# Mutating a minibinder against a bacterial transcriptional regulator

The target is a bacterial transcriptional regulator.

Target sequence: MVLTRDFKETVKERAARDPAFAKAMLDEAATAFLNGEPHVARLILRDLVNASVGFEALAAQTNRPSKSLHRMLSEKGNPSMDNLAAIFGAVRERLGVSIVAHAVELA

Starting binder sequence: SLAEEKMAEAIQLAKEAPDPAFTPEEKFQRLDRLEEVLELYREVADVDLSEVVSFKNYAKIGRKELAALLQ

Modelled complex:
Amino acid sequence: MVLTRDFKETVKERAARDPAFAKAMLDEAATAFLNGEPHVARLILRDLVNASVGFEALAAQTNRPSKSLHRMLSEKGNPSMDNLAAIFGAVRERLGVSIVAHAVELA
Amino acid sequence: SLAEEKMAEAIQLAKEAPDPAFTPEEKFQRLDRLEEVLELYREVADVDLSEVVSFKNYAKIGRKELAALLQ
């Protein structure tokens, strides 16, 4: 559906111009990863990188090839734990935030 | 179609953060539209996975945005 692509682009454009929204996307990516949904986390991170830092800046900051980072955050990507940690680290530093995790009881 | 109408509203909703000056009625109306976004991704789940993720991600963030204004 064409409008679903427009919605996805609208969300990315919002992240590019609204720092609070970009921070919330980072929170959701981390939450998805820690709750066993790494495919969700990768896709949110990809959108956030495209909207905020860009893959060239990410490559420079993580000392990793841009093509490799694109592949890692693709739908079929499988980044190592170290690679994923480097990506989260670069994005959070660029947004000027720290992430703190707290476990809560399942309802 | 109804799905297309709901989608156009979701696009407009996603463009802007809720206005801090919204009346209580406007905040509840925005909440109702966010709940429609949550339902909408179930109707279009056979499209691109990254698009489904965008719906879910926005709906969660949008609810948090309104919660902050209601405090």

Every structure and binding effect described here is computed, not measured.

Trial 1. The starting binder, the first parent, receives glutamate in place of Ala10, which touches target Phe7, and phenylalanine in place of Lys60, which touches target Glu28. Predicted binding is far weaker, with no reliable bound structure. Either a charge beside an aromatic ring or the loss of a lysine beside an acid could be responsible.

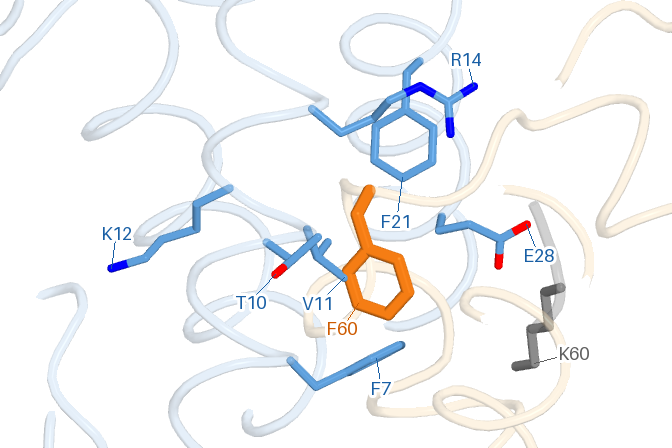
Phenylalanine (orange) in place of Lys60 (gray), overlaid on the parent's pose, with target residues including Phe21 and Glu28 in blue. In every panel, a dashed line is a polar contact in that particular model; some don't hold up in repeat predictions, and the text doesn't count them.

Trial 2. Arginine goes in place of both Glu51, which hydrogen-bonds to target Thr4 and touches target Lys8, and Asn57, which rests against target Ile44. The predicted effect is strongly negative. The binder's placement becomes uncertain, perhaps because target Lys8 repels the added positive charge.

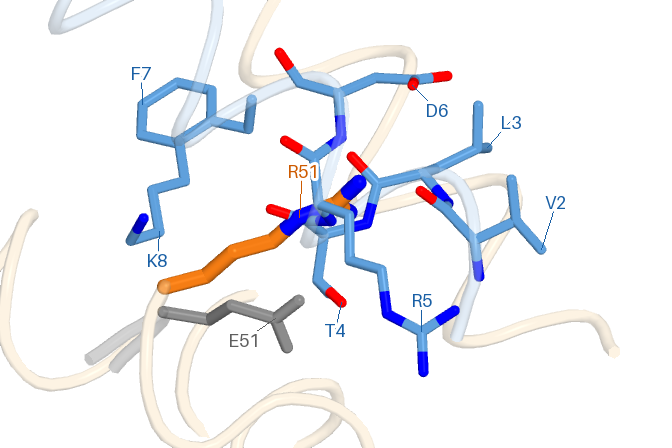
Arginine in place of Glu51, overlaid on the parent's pose, with target Thr4 and Lys8.

Trial 3. The mutations are tyrosine in place of Glu51, the partner of target Thr4, and phenylalanine in place of Tyr58, which meets target Phe7, Val11 and Phe21. Predicted binding is weaker. No dependable structure emerges, and the cost could come from either the lost carboxylate or the lost hydroxyl.

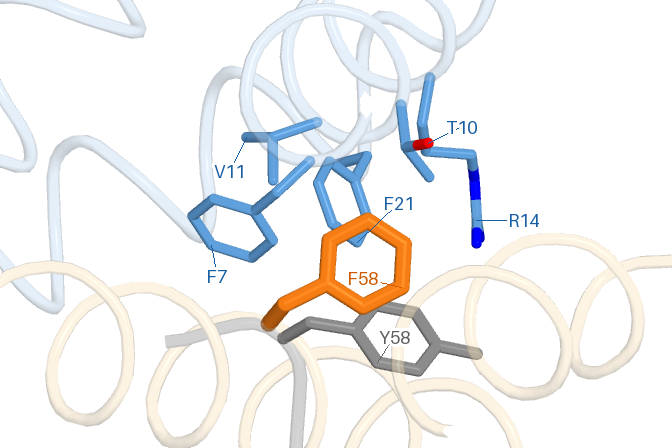
Phenylalanine in place of Tyr58, with target Phe7, Val11 and Phe21.

Trial 4. Aspartate goes in place of Ala17, a first-helix residue with no consistent target contact. The predicted effect is negative, and the binding geometry is unclear. Contacts do not explain this, though aspartate generally suits helices less well than alanine.

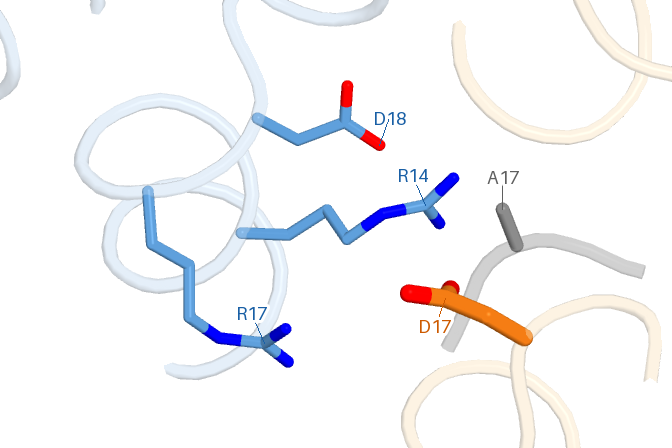
Aspartate in place of Ala17, overlaid on the parent's pose, with target Arg14, Arg17 and Asp18.

Trial 5. The binder takes tyrosine in place of Glu4, which touches target Leu3, and isoleucine in place of Tyr58, on the target's hydrophobic patch around Phe7. Predicted binding is much weaker. No convincing complex forms, possibly because isoleucine cannot cover the patch as a ring does.

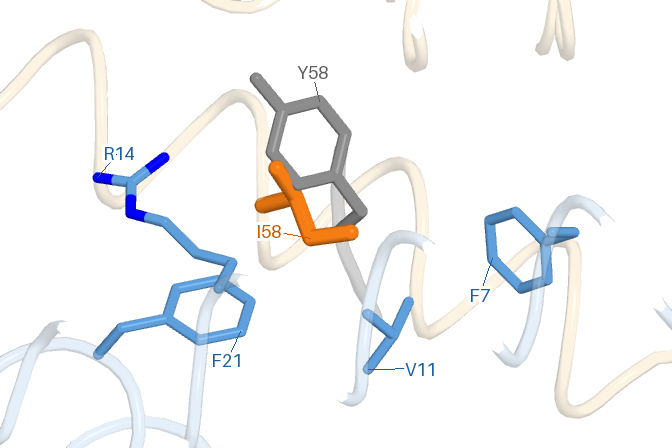
Isoleucine in place of Tyr58, with target Phe7, Val11 and Phe21.

Trial 6. Methionine goes in place of Ala10, beside target Phe7, and alanine in place of Val47, a loop residue that grazes target Met1 and Thr4. The predicted effect is positive, and this variant becomes the parent. Neither new residue consistently reaches the target, but binder Tyr58 gains contact with target Arg14 while some contacts with target Leu3, Thr4 and Lys8 disappear. The benefit may come from a shift in how the binder sits.

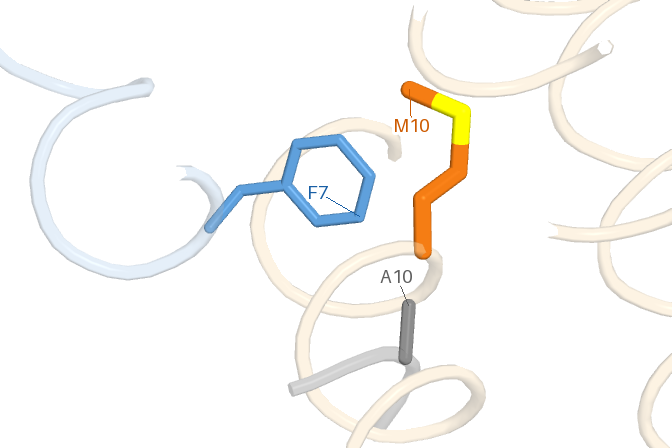
Methionine in place of Ala10, with target Phe7.

Trial 7. Threonine goes in place of Tyr58, which now touches target Phe7, Val11 and Phe21 and hydrogen-bonds to target Arg14. Predicted binding is far weaker, with no trustworthy placement. This single mutation suggests that a hydroxyl is little use here without tyrosine's reach and broad ring.

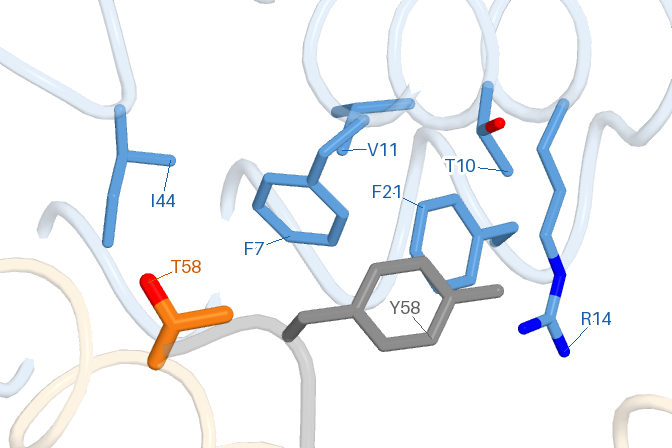
Threonine in place of Tyr58, overlaid on the parent's pose, with target Phe7, Arg14 and Phe21.

Trial 8. The mutations are serine in place of Asp48, in a loop, and threonine in place of Leu66, in the third helix; neither old residue keeps a target contact. The predicted effect is strongly positive, and both are carried forward. The new residues also lack steady contacts, but binder Leu49 now meets target Leu43, and binder Ser50 and Ser54 hydrogen-bond to target Lys8. Binder Tyr58 leaves target Val11, and binder Glu65 leaves target Ala20 and Phe21. The third helix may be settling more favorably at its start.

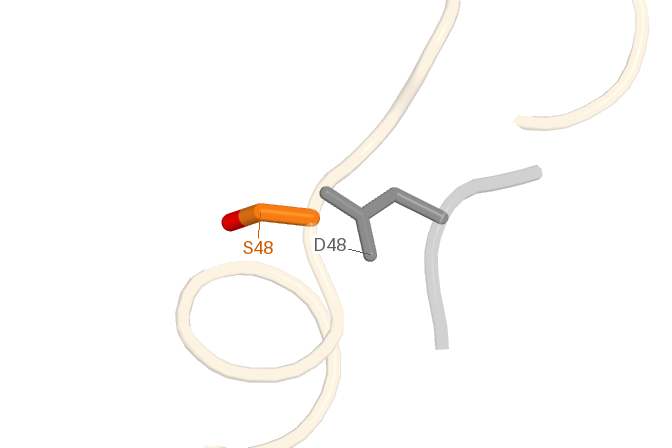
Serine in place of Asp48, with no target residue near enough to show.

Trial 9. Phenylalanine goes in place of Asn57, which lies against target Glu28 and Ile44. Predicted binding is much weaker. The ring reaches target Val11, Met25 and Ile44, but binder Ser54 loses its hydrogen bond to target Asp47. Rigid bulk may disturb nearby polar pairing more than the hydrophobic contact repays.

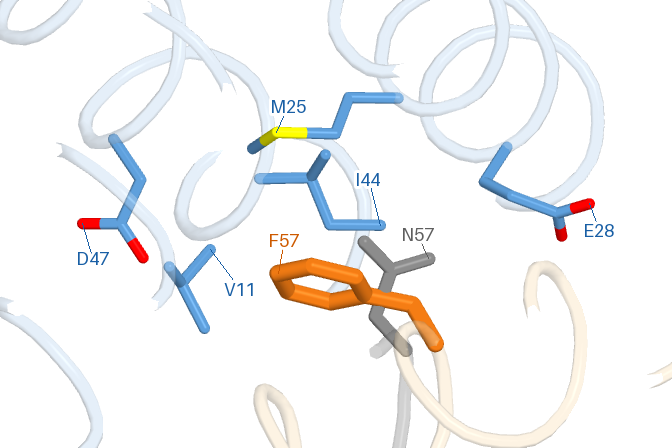
Phenylalanine in place of Asn57, with target Val11, Met25 and Ile44.

Trial 10. Valine goes in place of Phe55, which touches target Phe7. Predicted binding is far stronger, making this variant the parent. Valine keeps that contact, and binder Met7 and Met10 now reach the same ring as binder Ser54 leaves it. The smaller side chain probably lets the first helix close in, even though binder Lys15 approaches the similarly charged target Arg5.

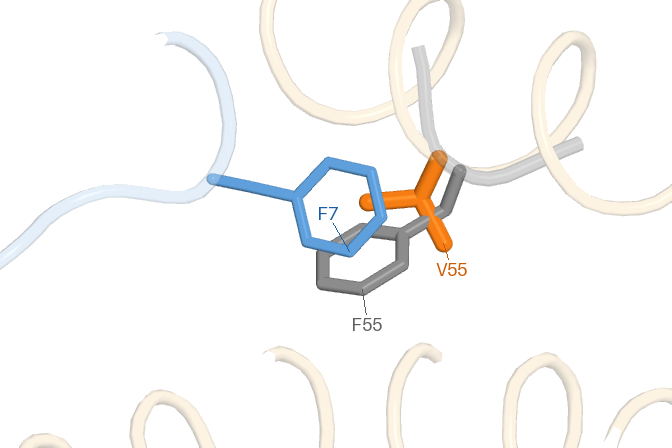
Valine in place of Phe55, with target Phe7.

Trial 11. The binder takes tyrosine in place of Ser50, which hydrogen-bonds to target Lys8 and Glu75, and tryptophan in place of Glu65, which forms a salt bridge with target Arg14. The predicted effect is negative. The tyrosine meets target Leu43, Arg46 and Glu75, and the tryptophan meets target Ala20 and Phe21. These gains apparently cannot offset losing the salt bridge and the hydrogen bonds to target Lys8 and Asp47.

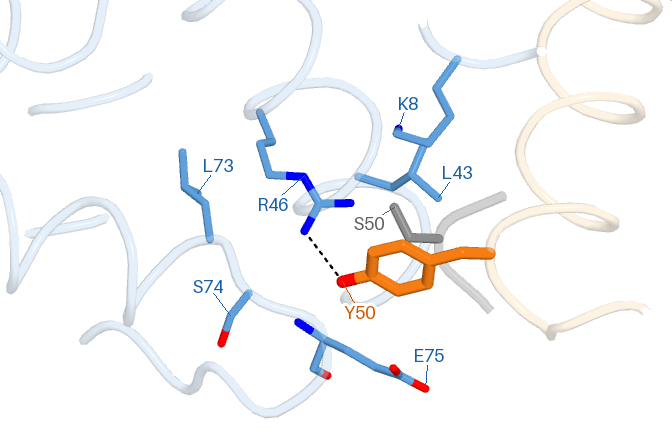
Tyrosine in place of Ser50, with target Leu43, Arg46 and Glu75.

Trial 12. Proline goes in place of Val55, beside target Phe7, and tyrosine in place of Asn57, beside target Glu28 and Ile44. Predicted binding is far weaker, and the complex is poorly defined. Proline may distort the third helix, while tyrosine may crowd position 57.

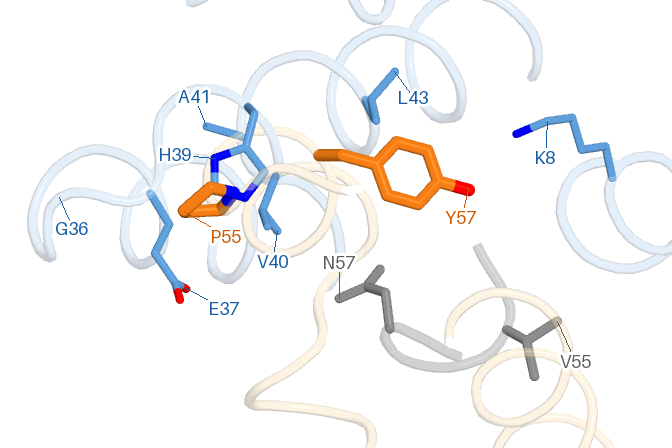
Tyrosine in place of Asn57 and proline in place of Val55, overlaid on the parent's pose, with target Lys8, Val40 and Leu43.

Trial 13. Arginine goes in place of both Met10, which touches target Phe7, and Ser50, the partner of target Lys8 and Glu75. A large negative effect is predicted, with no settled binding geometry. Long, positive side chains plausibly suit neither the hydrophobic packing around target Phe7 nor the neighborhood of target Lys8.

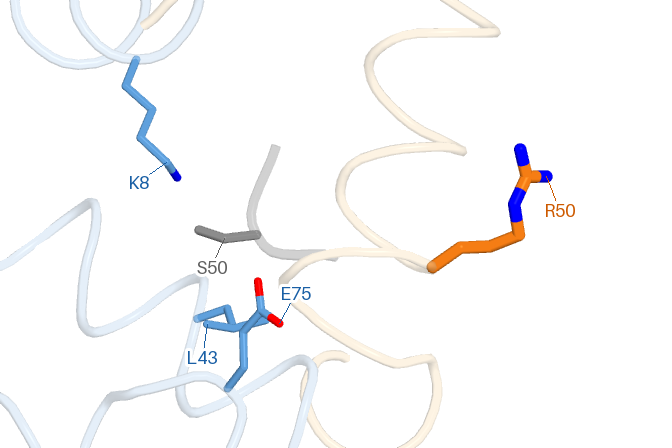
Arginine in place of Ser50, overlaid on the parent's pose, with target Lys8, Leu43 and Glu75.

Trial 14. The mutations are methionine in place of Asn57, against target Glu28 and Ile44, and tryptophan in place of Tyr58, against target Phe7, Arg14 and Phe21. Predicted binding is essentially unchanged, so the parent stays. Methionine reaches target Val11, Met25 and Ile44, and tryptophan adds target Thr10 and Val11. However, the hydrogen bond to target Arg14 goes, as do the backbone hydrogen bonds from binder Ser50 to the target. Gains and losses may cancel.

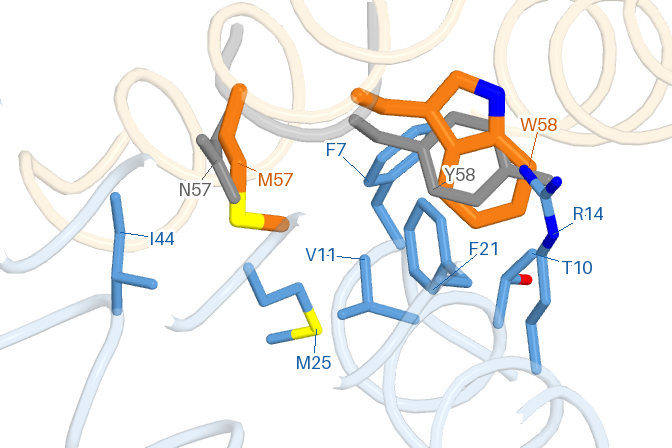
Tryptophan in place of Tyr58 and methionine in place of Asn57, with target Phe7, Val11 and Met25.

Trial 15. Aspartate goes in place of Tyr58 and leucine in place of Glu65, both partners of target Arg14. The predicted effect is strongly negative, leaving no credible bound arrangement. Likely causes are a charge on the hydrophobic patch and the removal of the existing salt bridge.

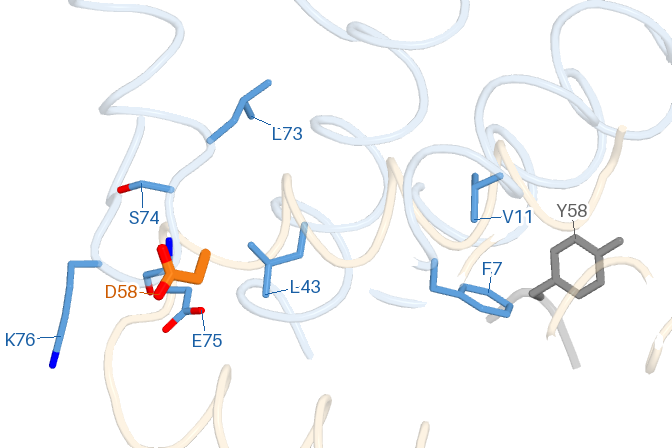
Aspartate in place of Tyr58, overlaid on the parent's pose, with target Phe7, Val11 and Leu43.

Trial 16. The binder takes tyrosine in place of Ser54, which hydrogen-bonds to target Lys8 and Asp47, and glutamate in place of Lys60, which forms a salt bridge with target Glu28. Predicted binding is much weaker. The tyrosine touches target Phe7, Lys8 and Val11 but hydrogen-bonds only to target Asp47, and the glutamate hardly reaches target Glu28. Crowding and charge repulsion may both contribute.

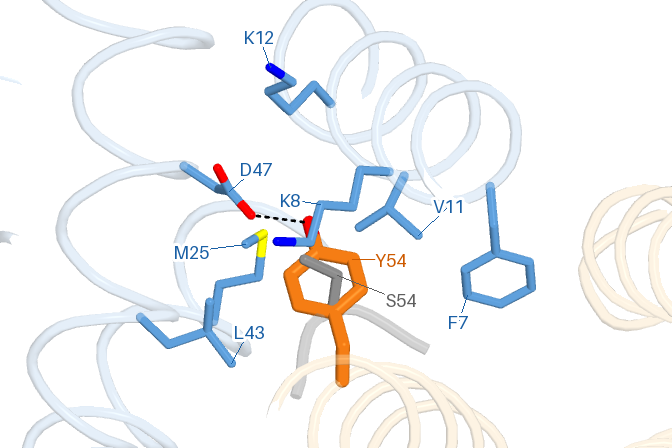
Tyrosine in place of Ser54, with target Phe7, Lys8 and Asp47.

The best design comes from trial 10 and carries Met10, Ala47, Ser48, Val55 and Thr66. Its modelled interface is confident, and its predicted binding is far stronger than the starting binder's.

Final sequence: SLAEEKMAEMIQLAKEAPDPAFTPEEKFQRLDRLEEVLELYREVADASLSEVVSVKNYAKIGRKETAALLQ

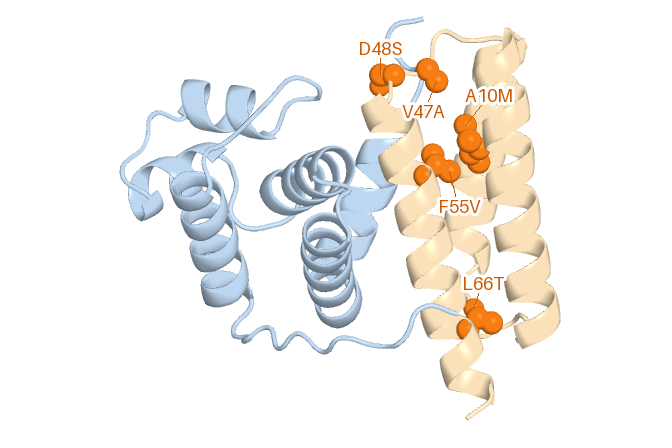
The final complex, with the target pale blue, the binder pale orange and side chains that differ from the start as orange spheres.

The predictions favor a binder that surrounds target Phe7 with hydrophobic side chains: Met7, Met10, Ile11, Ala14, Leu34 and a compact valine at position 55. Binder position 58 appears to need a large aromatic ring against target Phe7, Arg14 and Phe21; tyrosine serves, as does tryptophan when paired with methionine at 57. Binder Leu49, Val53 and Ile61 cover further hydrophobic surface.

Around this core, the predictions favor small polar binder residues: Ser50 and Ser54 for hydrogen bonds to target Lys8, Asp47 and Glu75, and Asn57 beside target Glu28. The best design also pairs binder Lys60 and Lys64 with target Glu28, and binder Glu65 with target Arg14. Residues outside the interface matter too, as the Ser48 and Thr66 pair shows.

On the binder, single mutations argue against aspartate at 17, phenylalanine at 55 or 57, and threonine at 58. Paired mutations suggest, less firmly, avoiding charge at 10, bulk at 50 or 54, proline within the third helix, and broken salt bridges.